Mutating a nanobody against a VRR-NUC domain-containing protein

The surface that this nanobody covers is made of one face of a helix, the strands beside it and the loops that join them. It belongs to a VRR-NUC domain-containing protein from the Patescibacteria group, and it presents several lysines and an arginine among smaller polar and nonpolar side chains. All structures and outcomes here are model predictions, so experiments might show different effects on binding.

Target sequence: MAKRGKIGQARHDGKVQQRLNHYKDQGFSVKADLPDRAKPRKIGGRIPDIVAKKGKQLIVEEIETASTKNSDKDQQTRLREGTKKLGGTFKIIIAK

Starting nanobody sequence: EVQLVESGGGLVQPGGSLTLSCAASGSSLSRYDMAWYRQAPGKKRELVAEIDTNGEKYYMDSVKGRFTISRDNAKNSVYLQMNSLRAEDTAVYYCAASRYYRGGGRSTHWGQGTLVTVSS

Here is the predicted structure of the unmutated complex.
């Protein structure tokens, strides 16, 4: 298995939910890659974990665990460059 | 607590149109993301459309271009305009209101559903 195990996936999804709630509390429109929810738009050909928008402000976040932080470079690069082209801010958040 | 009541379901022919309404009471919808879900017999309930507190909309691919979600905060109501209906759109349609907490978590309130049948 080249991806997260069940505990790592739960840690990842818990952090995604936390970031979603954080931006919602600040008045953003947010899409998050979570079960049973509308998926975020593709950016750079990839689906990010979080897309948050408020007015002209665009924030894109990718949540990684310590085990996936360095193995997901292509996804991170595509999301970063795609976000830059849209005038947004790209962040990587580590789920502990 | 917010209470949601859907209406406007019924029998319609393929290619026809129908407008679903969702009226809220007990609380203002202004802080809720509103959505329509549907559940066909033997299938999981699926998200059809969403409109958030800022008016940003989402549609599942199979309904994009045919369905329109809207909200009217003055009437405390949410609508789903369904055009070019197909047999596969037959389902019970549910209105849902979701709110997010600062510490995490989410609460969702559901209506009882309204049946849409698309049949010759």
């Amino acid at each position: 298995m080249a991806k997260r195990g069940k505990i790592g996936q739960a840690r990842h999804d818990g952090k995604v939910q936390q970031r979603l709630n954080h931006y919602k509390d600040q008045g953003f429109s947010v899409k998050a890659d979570l079960p049973d929810r509308a998926k975020p738009r593709k950016i750079g050909g990839r689906i990010p974990d979080i897309v948050a928008k408020k007015g002209k402000q665009l924030i894109v976040e990718e949540i990684e665990t310590a085990s996936t932080k360095n193995s997901d470079k292509d996804q991170q690069t595509r999301l970063r460059e795609g976000t830059k082209k849209l005038g947004g801010t790209f962040k990587i958040i580590i789920a502990k | 607590e917010v209470q949601l009541v859907e209406s406007g379901g019924g029998l319609v022919q393929p290619g026809g149109s129908l407008t679903l309404s969702c009226a809220a009471s007990g609380s203002s919808l202004s802080r809720y993301d509103m959505a329509w879900y549907r559940q066909a017999p033997g299938k999981k309930r699926e998200l059809v459309a969403e409109i958030d507190t800022n008016g940003e909309k989402y549609y599942m691919d199979s309904v994009k271009g045919r369905f329109t979600i809207s909200r009217d905060n003055a009437k405390n109501s949410v609508y789903l305009q369904m055009n070019s209906l197909r047999a596969e759109d037959t389902a019970v349609y549910y209105c849902a209101a979701s709110r997010y907490y600062r510490g995490g978590g989410r609460s969702t309130h559901w209506g009882q559903g309204t049946l849409v049948t698309v049949s010759s």

All three of the nanobody's binding loops (CDRs) meet the target in the starting complex. In CDR1, D33 forms a salt bridge with target K24. In CDR2, D52 and N54 hydrogen-bond to target S29, E56 pairs with target K53, and Y58 rests against target A38. CDR3 lies along the helix around target N21 and also reaches target R37, while framework residue L47 covers target R37 and A38. Each mutant is made from the current lead, meaning the best design so far, and is compared with it.

1. Y101L, in CDR3, is predicted to improve binding. The tyrosine only grazes target N21, and the leucine does the same, while neighbouring binder residue R102 stops packing against target D25. These contacts do not explain the gain, although a smaller side chain may suit the shape of the loop. This mutant becomes the current lead.

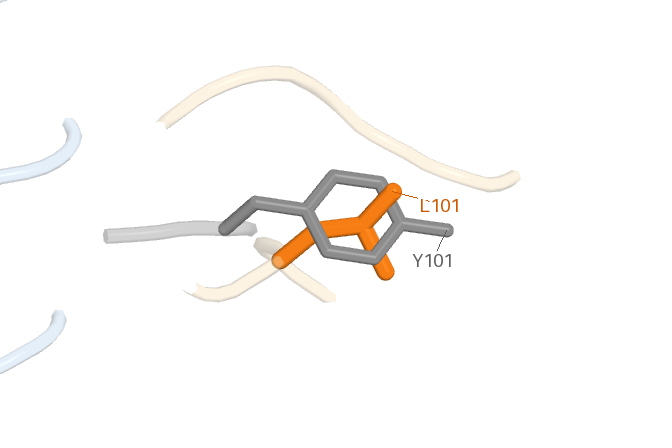
Close-up of Y101L, with the old side chain gray and the new one orange; target residues, blue in the other close-ups, are too distant to be drawn here. Each close-up shows one of several predicted models, with close polar atoms joined by dashes; only those that persist from model to model count as bonds in the text.

2. D52E in CDR2, combined with L101F and R106K in CDR3, is far inferior by the score. In the current lead, D52 hydrogen-bonds to target S29, L101 brushes target N21, and R106 lies against target R37. The mutant cannot be placed reliably on the target, so its contacts are unknown. The longer glutamate may overshoot the serine, but no single mutation can be blamed, and none is kept.

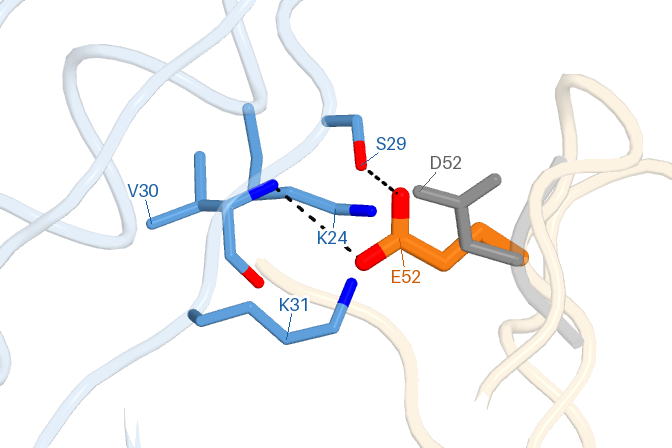
Close-up of D52E with target K24, S29, V30 and K31.

3. N54Y, in CDR2, is expected to hurt greatly. The asparagine hydrogen-bonds both to the backbone of target G27 and to target S29, whereas the mutant has no dependable binding orientation. A compact amide can serve closely spaced partners, and a bulky ring with a distant hydroxyl probably cannot reproduce that geometry. N54 stays.

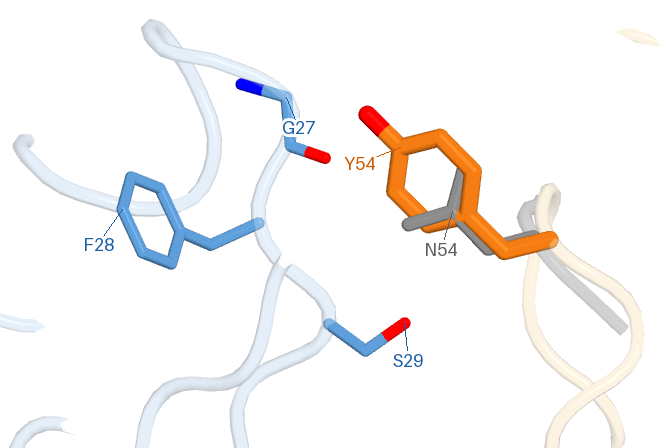
N54Y laid onto the earlier design's pose, beside target G27, F28 and S29.

4. For Y58K, also in CDR2, the predicted effect is strongly negative. In the current lead, the tyrosine lies against target K31 and A38; with lysine, no convincing complex emerges. The mutation removes a broad packing surface and would bring a positive charge close to target K31, either of which could account for the loss. It is not carried forward.

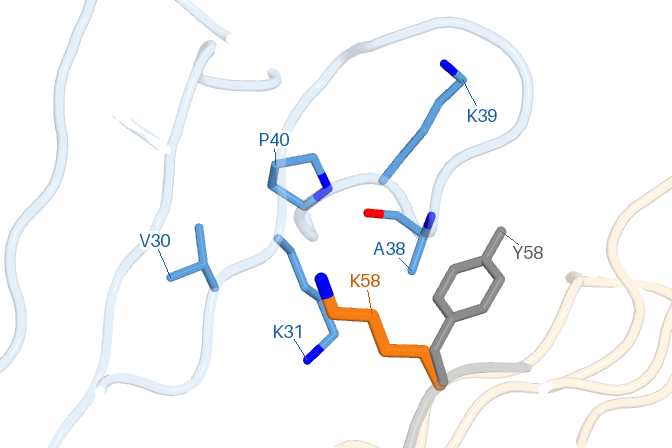
Y58K superimposed on the earlier design's pose, near target K31, A38 and K39.

5. With R106Y in CDR3, the nanobody is predicted to bind much worse. The arginine packs against target R37 despite their shared positive charge. Tyrosine would remove that repulsion, yet the mutant's position on the target becomes uncertain. Perhaps a rigid ring fits poorly where a flexible chain can bend out of the way. The current lead is unchanged.

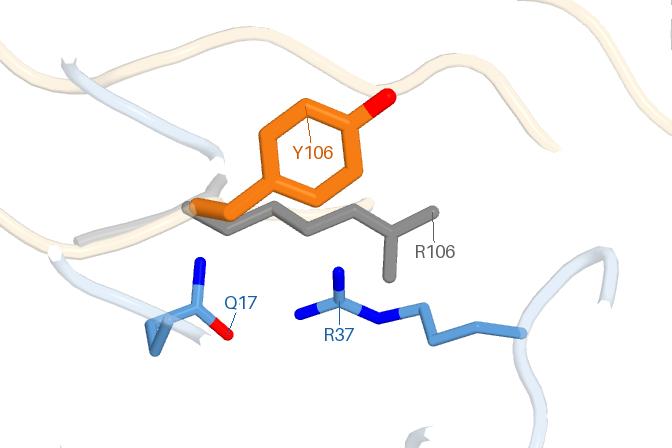
R106Y laid onto the earlier design's pose, with target Q17 and R37.

6. D33Y, in CDR1, is predicted to impair binding severely. The aspartate forms a salt bridge with target K24 on the helix, and the mutant yields no trustworthy bound structure. Tyrosine is both neutral and much larger, so the likely causes are the missing charge pair, crowding, or both. D33 is retained.

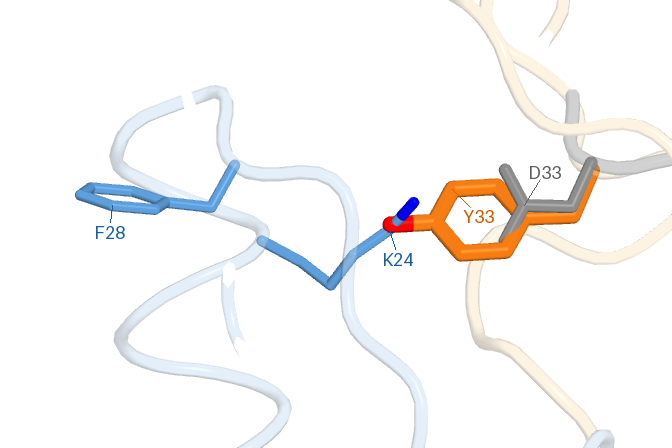
D33Y superimposed on the earlier design's pose, next to target K24 and F28.

7. Y58W, in CDR2, is superior by the score. Tryptophan preserves the tyrosine's packing against target K31 and A38 and adds a hydrogen bond to the backbone of target K39. Its indole offers a wider flat surface together with an NH donor. Taken with the result for lysine, this suggests that the site favors a large aromatic side chain. The current lead now carries Y58W and Y101L.

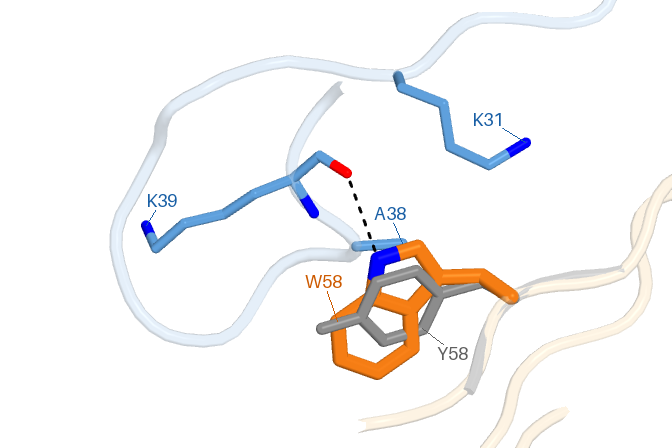
Close-up of Y58W with target K31, A38 and K39.

8. The combination of N54D in CDR2 with L101Y and R106T in CDR3 is predicted to bind far worse. No reliable arrangement is found to show what becomes of the hydrogen bonds from N54 to target G27 and S29, or of the packing of R106 against target R37. Aspartate lacks asparagine's amide NH2 and cannot ordinarily donate to a backbone carbonyl, which makes N54D a plausible cause. However, L101Y reverses an earlier gain near target N21, and R106T shortens a contacting side chain, so the effects cannot be separated. All three are dropped.

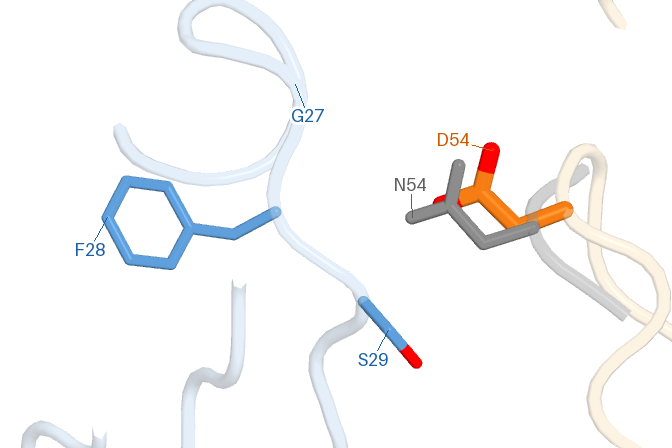
Close-up of N54D with target G27, F28 and S29.

9. S98T, in CDR3, leaves predicted binding about the same. The serine makes no consistent contact with the target, and threonine, larger by a methyl group, only just reaches target R37. Elsewhere, binder E50 gains salt bridges with target K31 and R37, and binder E56 recovers its pairing with target K53, which the current lead lacks. Binder W58 loses its hydrogen bond to target K39. These shifts bring no clear net benefit, and the mutant is not adopted.

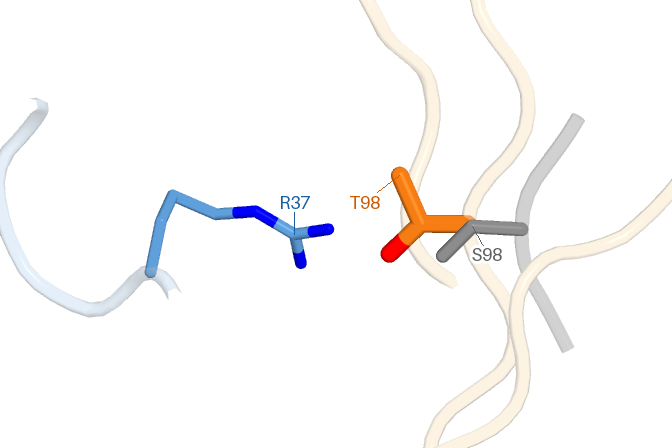
Close-up of S98T with target R37.

10. G105H, in CDR3, is expected to hurt. The glycine backbone hydrogen-bonds to target N21, whereas histidine makes only a glancing contact with that residue. Glycine allows backbone conformations that are difficult for other amino acids, so adding a side chain may push the loop out of its bonding position. Binder E56 pairs with target K53 again, evidently without making up the loss. G105 is kept.

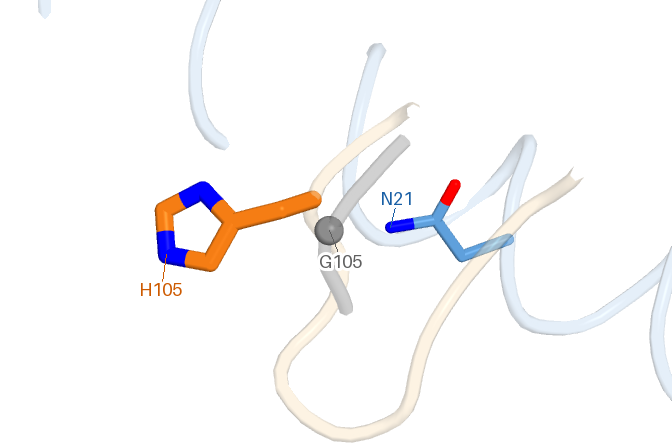
Close-up of G105H with target N21.

11. G105R, at the same position, is inferior by the score. The backbone hydrogen bond to target N21 disappears, and the arginine finds no lasting partner on the target, although binder E56 regains its salt bridge with target K53. Two different side chains have now cost the same bond, which suggests that this position depends on glycine's small size or flexibility. The current lead stands.

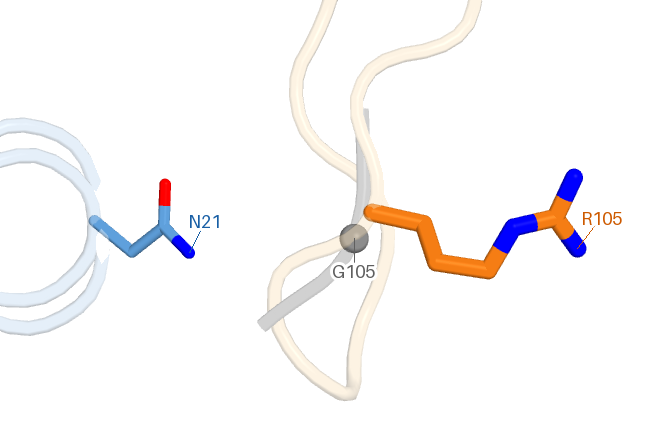
Close-up of G105R with target N21.

12. The predicted effect of R106M, in CDR3, is roughly neutral. Methionine packs against target R37 as arginine does, but without the like charge. Binder E50 gains a salt bridge with target K31, while binder W58 loses its hydrogen bond to target K39. Compared with tyrosine, a flexible chain seems easier to accommodate here, but removing the positive charge is not enough to give a predicted gain. The mutation is set aside.

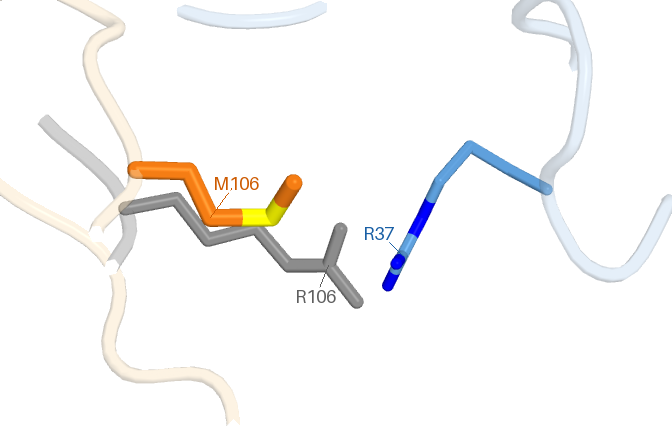
Close-up of R106M with target R37.

13. D33Y, now made in a current lead that contains W58, is predicted to bind far worse. As in mutant 6, the aspartate that pairs with target K24 is removed and the complex becomes poorly defined. The same outcome in two backgrounds supports the inference that this part of CDR1 needs a small, acidic side chain. D33 remains.

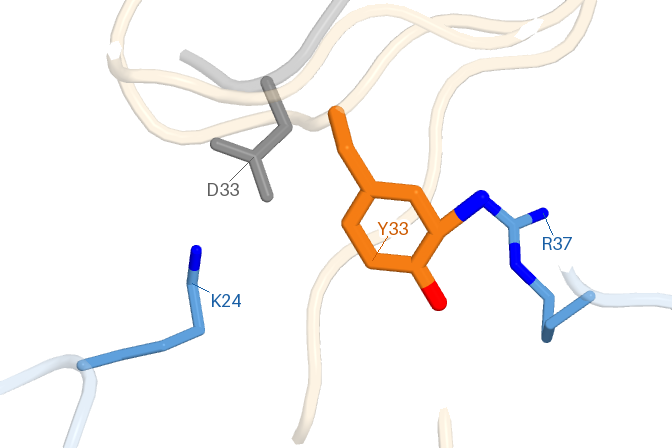
Close-up of D33Y with target K24 and R37.

14. T53D, in CDR2, is about level with the current lead by the score. Threonine makes marginal contact with target K24, and aspartate turns this into a salt bridge; binder E56 also pairs with target K53. Because that K24 already has binder D33 as a partner, a second carboxylate may add too little to repay the cost of shedding water. T53 is kept.

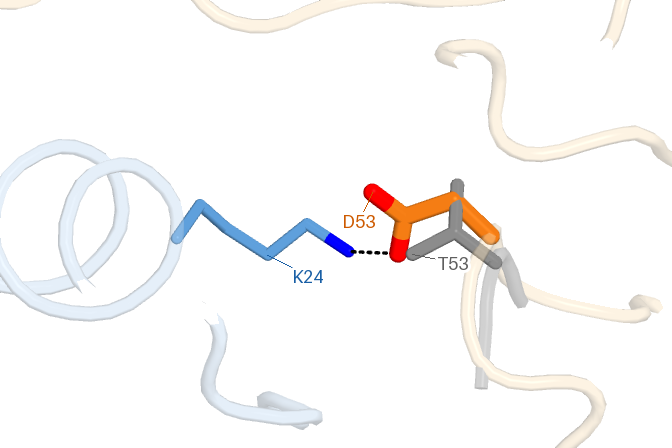
Close-up of T53D with target K24.

15. Together, the CDR3 mutations S98T, G104S and R106D are predicted to improve binding. T98 lightly contacts target R37, where serine had no regular partner. G104 only skimmed target N21, but S104 sits against target Q17 and Q18 on the helix. D106 replaces the repulsion from target R37 with a salt bridge and also hydrogen-bonds to target Q17. Elsewhere, binder E50 pairs with target K31, the backbone of binder G103 hydrogen-bonds to target N21, and binder W58 gives up its bond to target K39. Charge reversal at position 106 is an appealing explanation, since S98T alone changed little, but neither R106D nor G104S is tested separately. The credit belongs to the set, and all three enter the current lead.

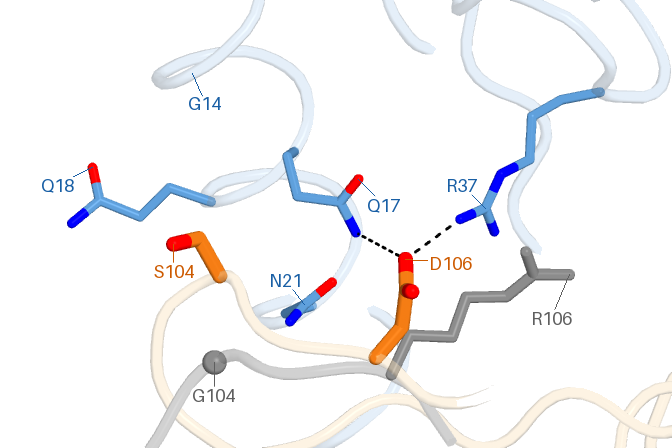
Close-up of G104S and R106D with target G14, Q17, Q18, N21 and R37.

16. E50F in CDR2, with Y100Q and G105Q in CDR3, has a strongly negative predicted effect. In the current lead, E50 pairs with target K31, and the G105 backbone bonds to target N21. Y100 spreads across target L20, N21, K24 and R37 and hydrogen-bonds to that arginine. The mutant has no credible bound position. Losing a charge pair, an aromatic surface and a glycine could each contribute, but their shares are unknown, and the mutant is discarded.

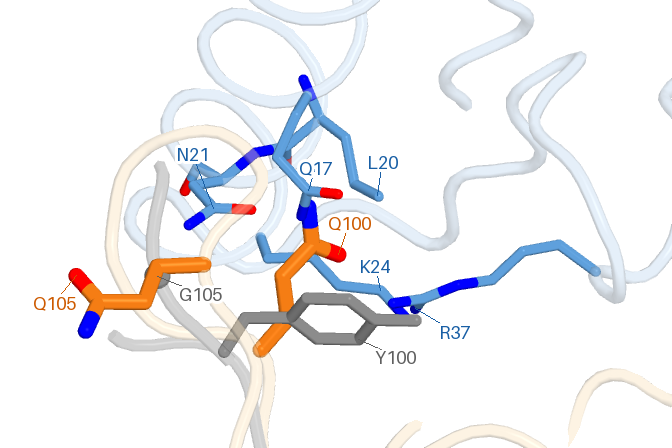
Y100Q and G105Q laid onto the earlier design's pose, with target Q17, L20, N21, K24 and R37.

The best design overall is mutant 15, which differs from the start by Y58W, S98T, Y101L, G104S and R106D. It is predicted to bind far better than the starting nanobody, and its interface is modelled with confidence.

Final nanobody sequence: EVQLVESGGGLVQPGGSLTLSCAASGSSLSRYDMAWYRQAPGKKRELVAEIDTNGEKWYMDSVKGRFTISRDNAKNSVYLQMNSLRAEDTAVYYCAATRYLRGSGDSTHWGQGTLVTVSS

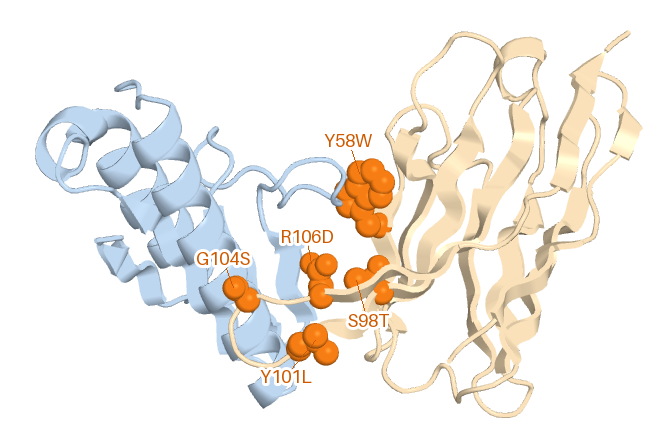
The whole final complex, with the target pale blue, the binder pale orange and the side chains that differ from the start shown as orange spheres.

Against this target, the predictions favor a binder that meets the basic side chains with well-placed acids: binder D33 with target K24, E50 with target K31, E56 with target K53, and D106 with target R37. They also favor broad aromatic packing, from binder W58 over target K31 and A38 and from binder Y100 between the helix and target R37. Short polar side chains at binder D52 and N54 supply hydrogen bonds around target G27 and S29. In the framework, L47 rests on target R37 and A38, and Y37 bonds to the backbone of target D36.

Along the helix, the favored CDR3 has leucine rather than tyrosine at 101, a small serine at 104 and glycine at 105, with the backbones of L101, G103 and G105 bonding to target N21. The predictions argue against tyrosine at binder positions 33, 54 and 106, lysine at 58, and bulky replacements for G105. They also give little reason to add an acid at binder position 53, where the nearby target lysine already has a partner.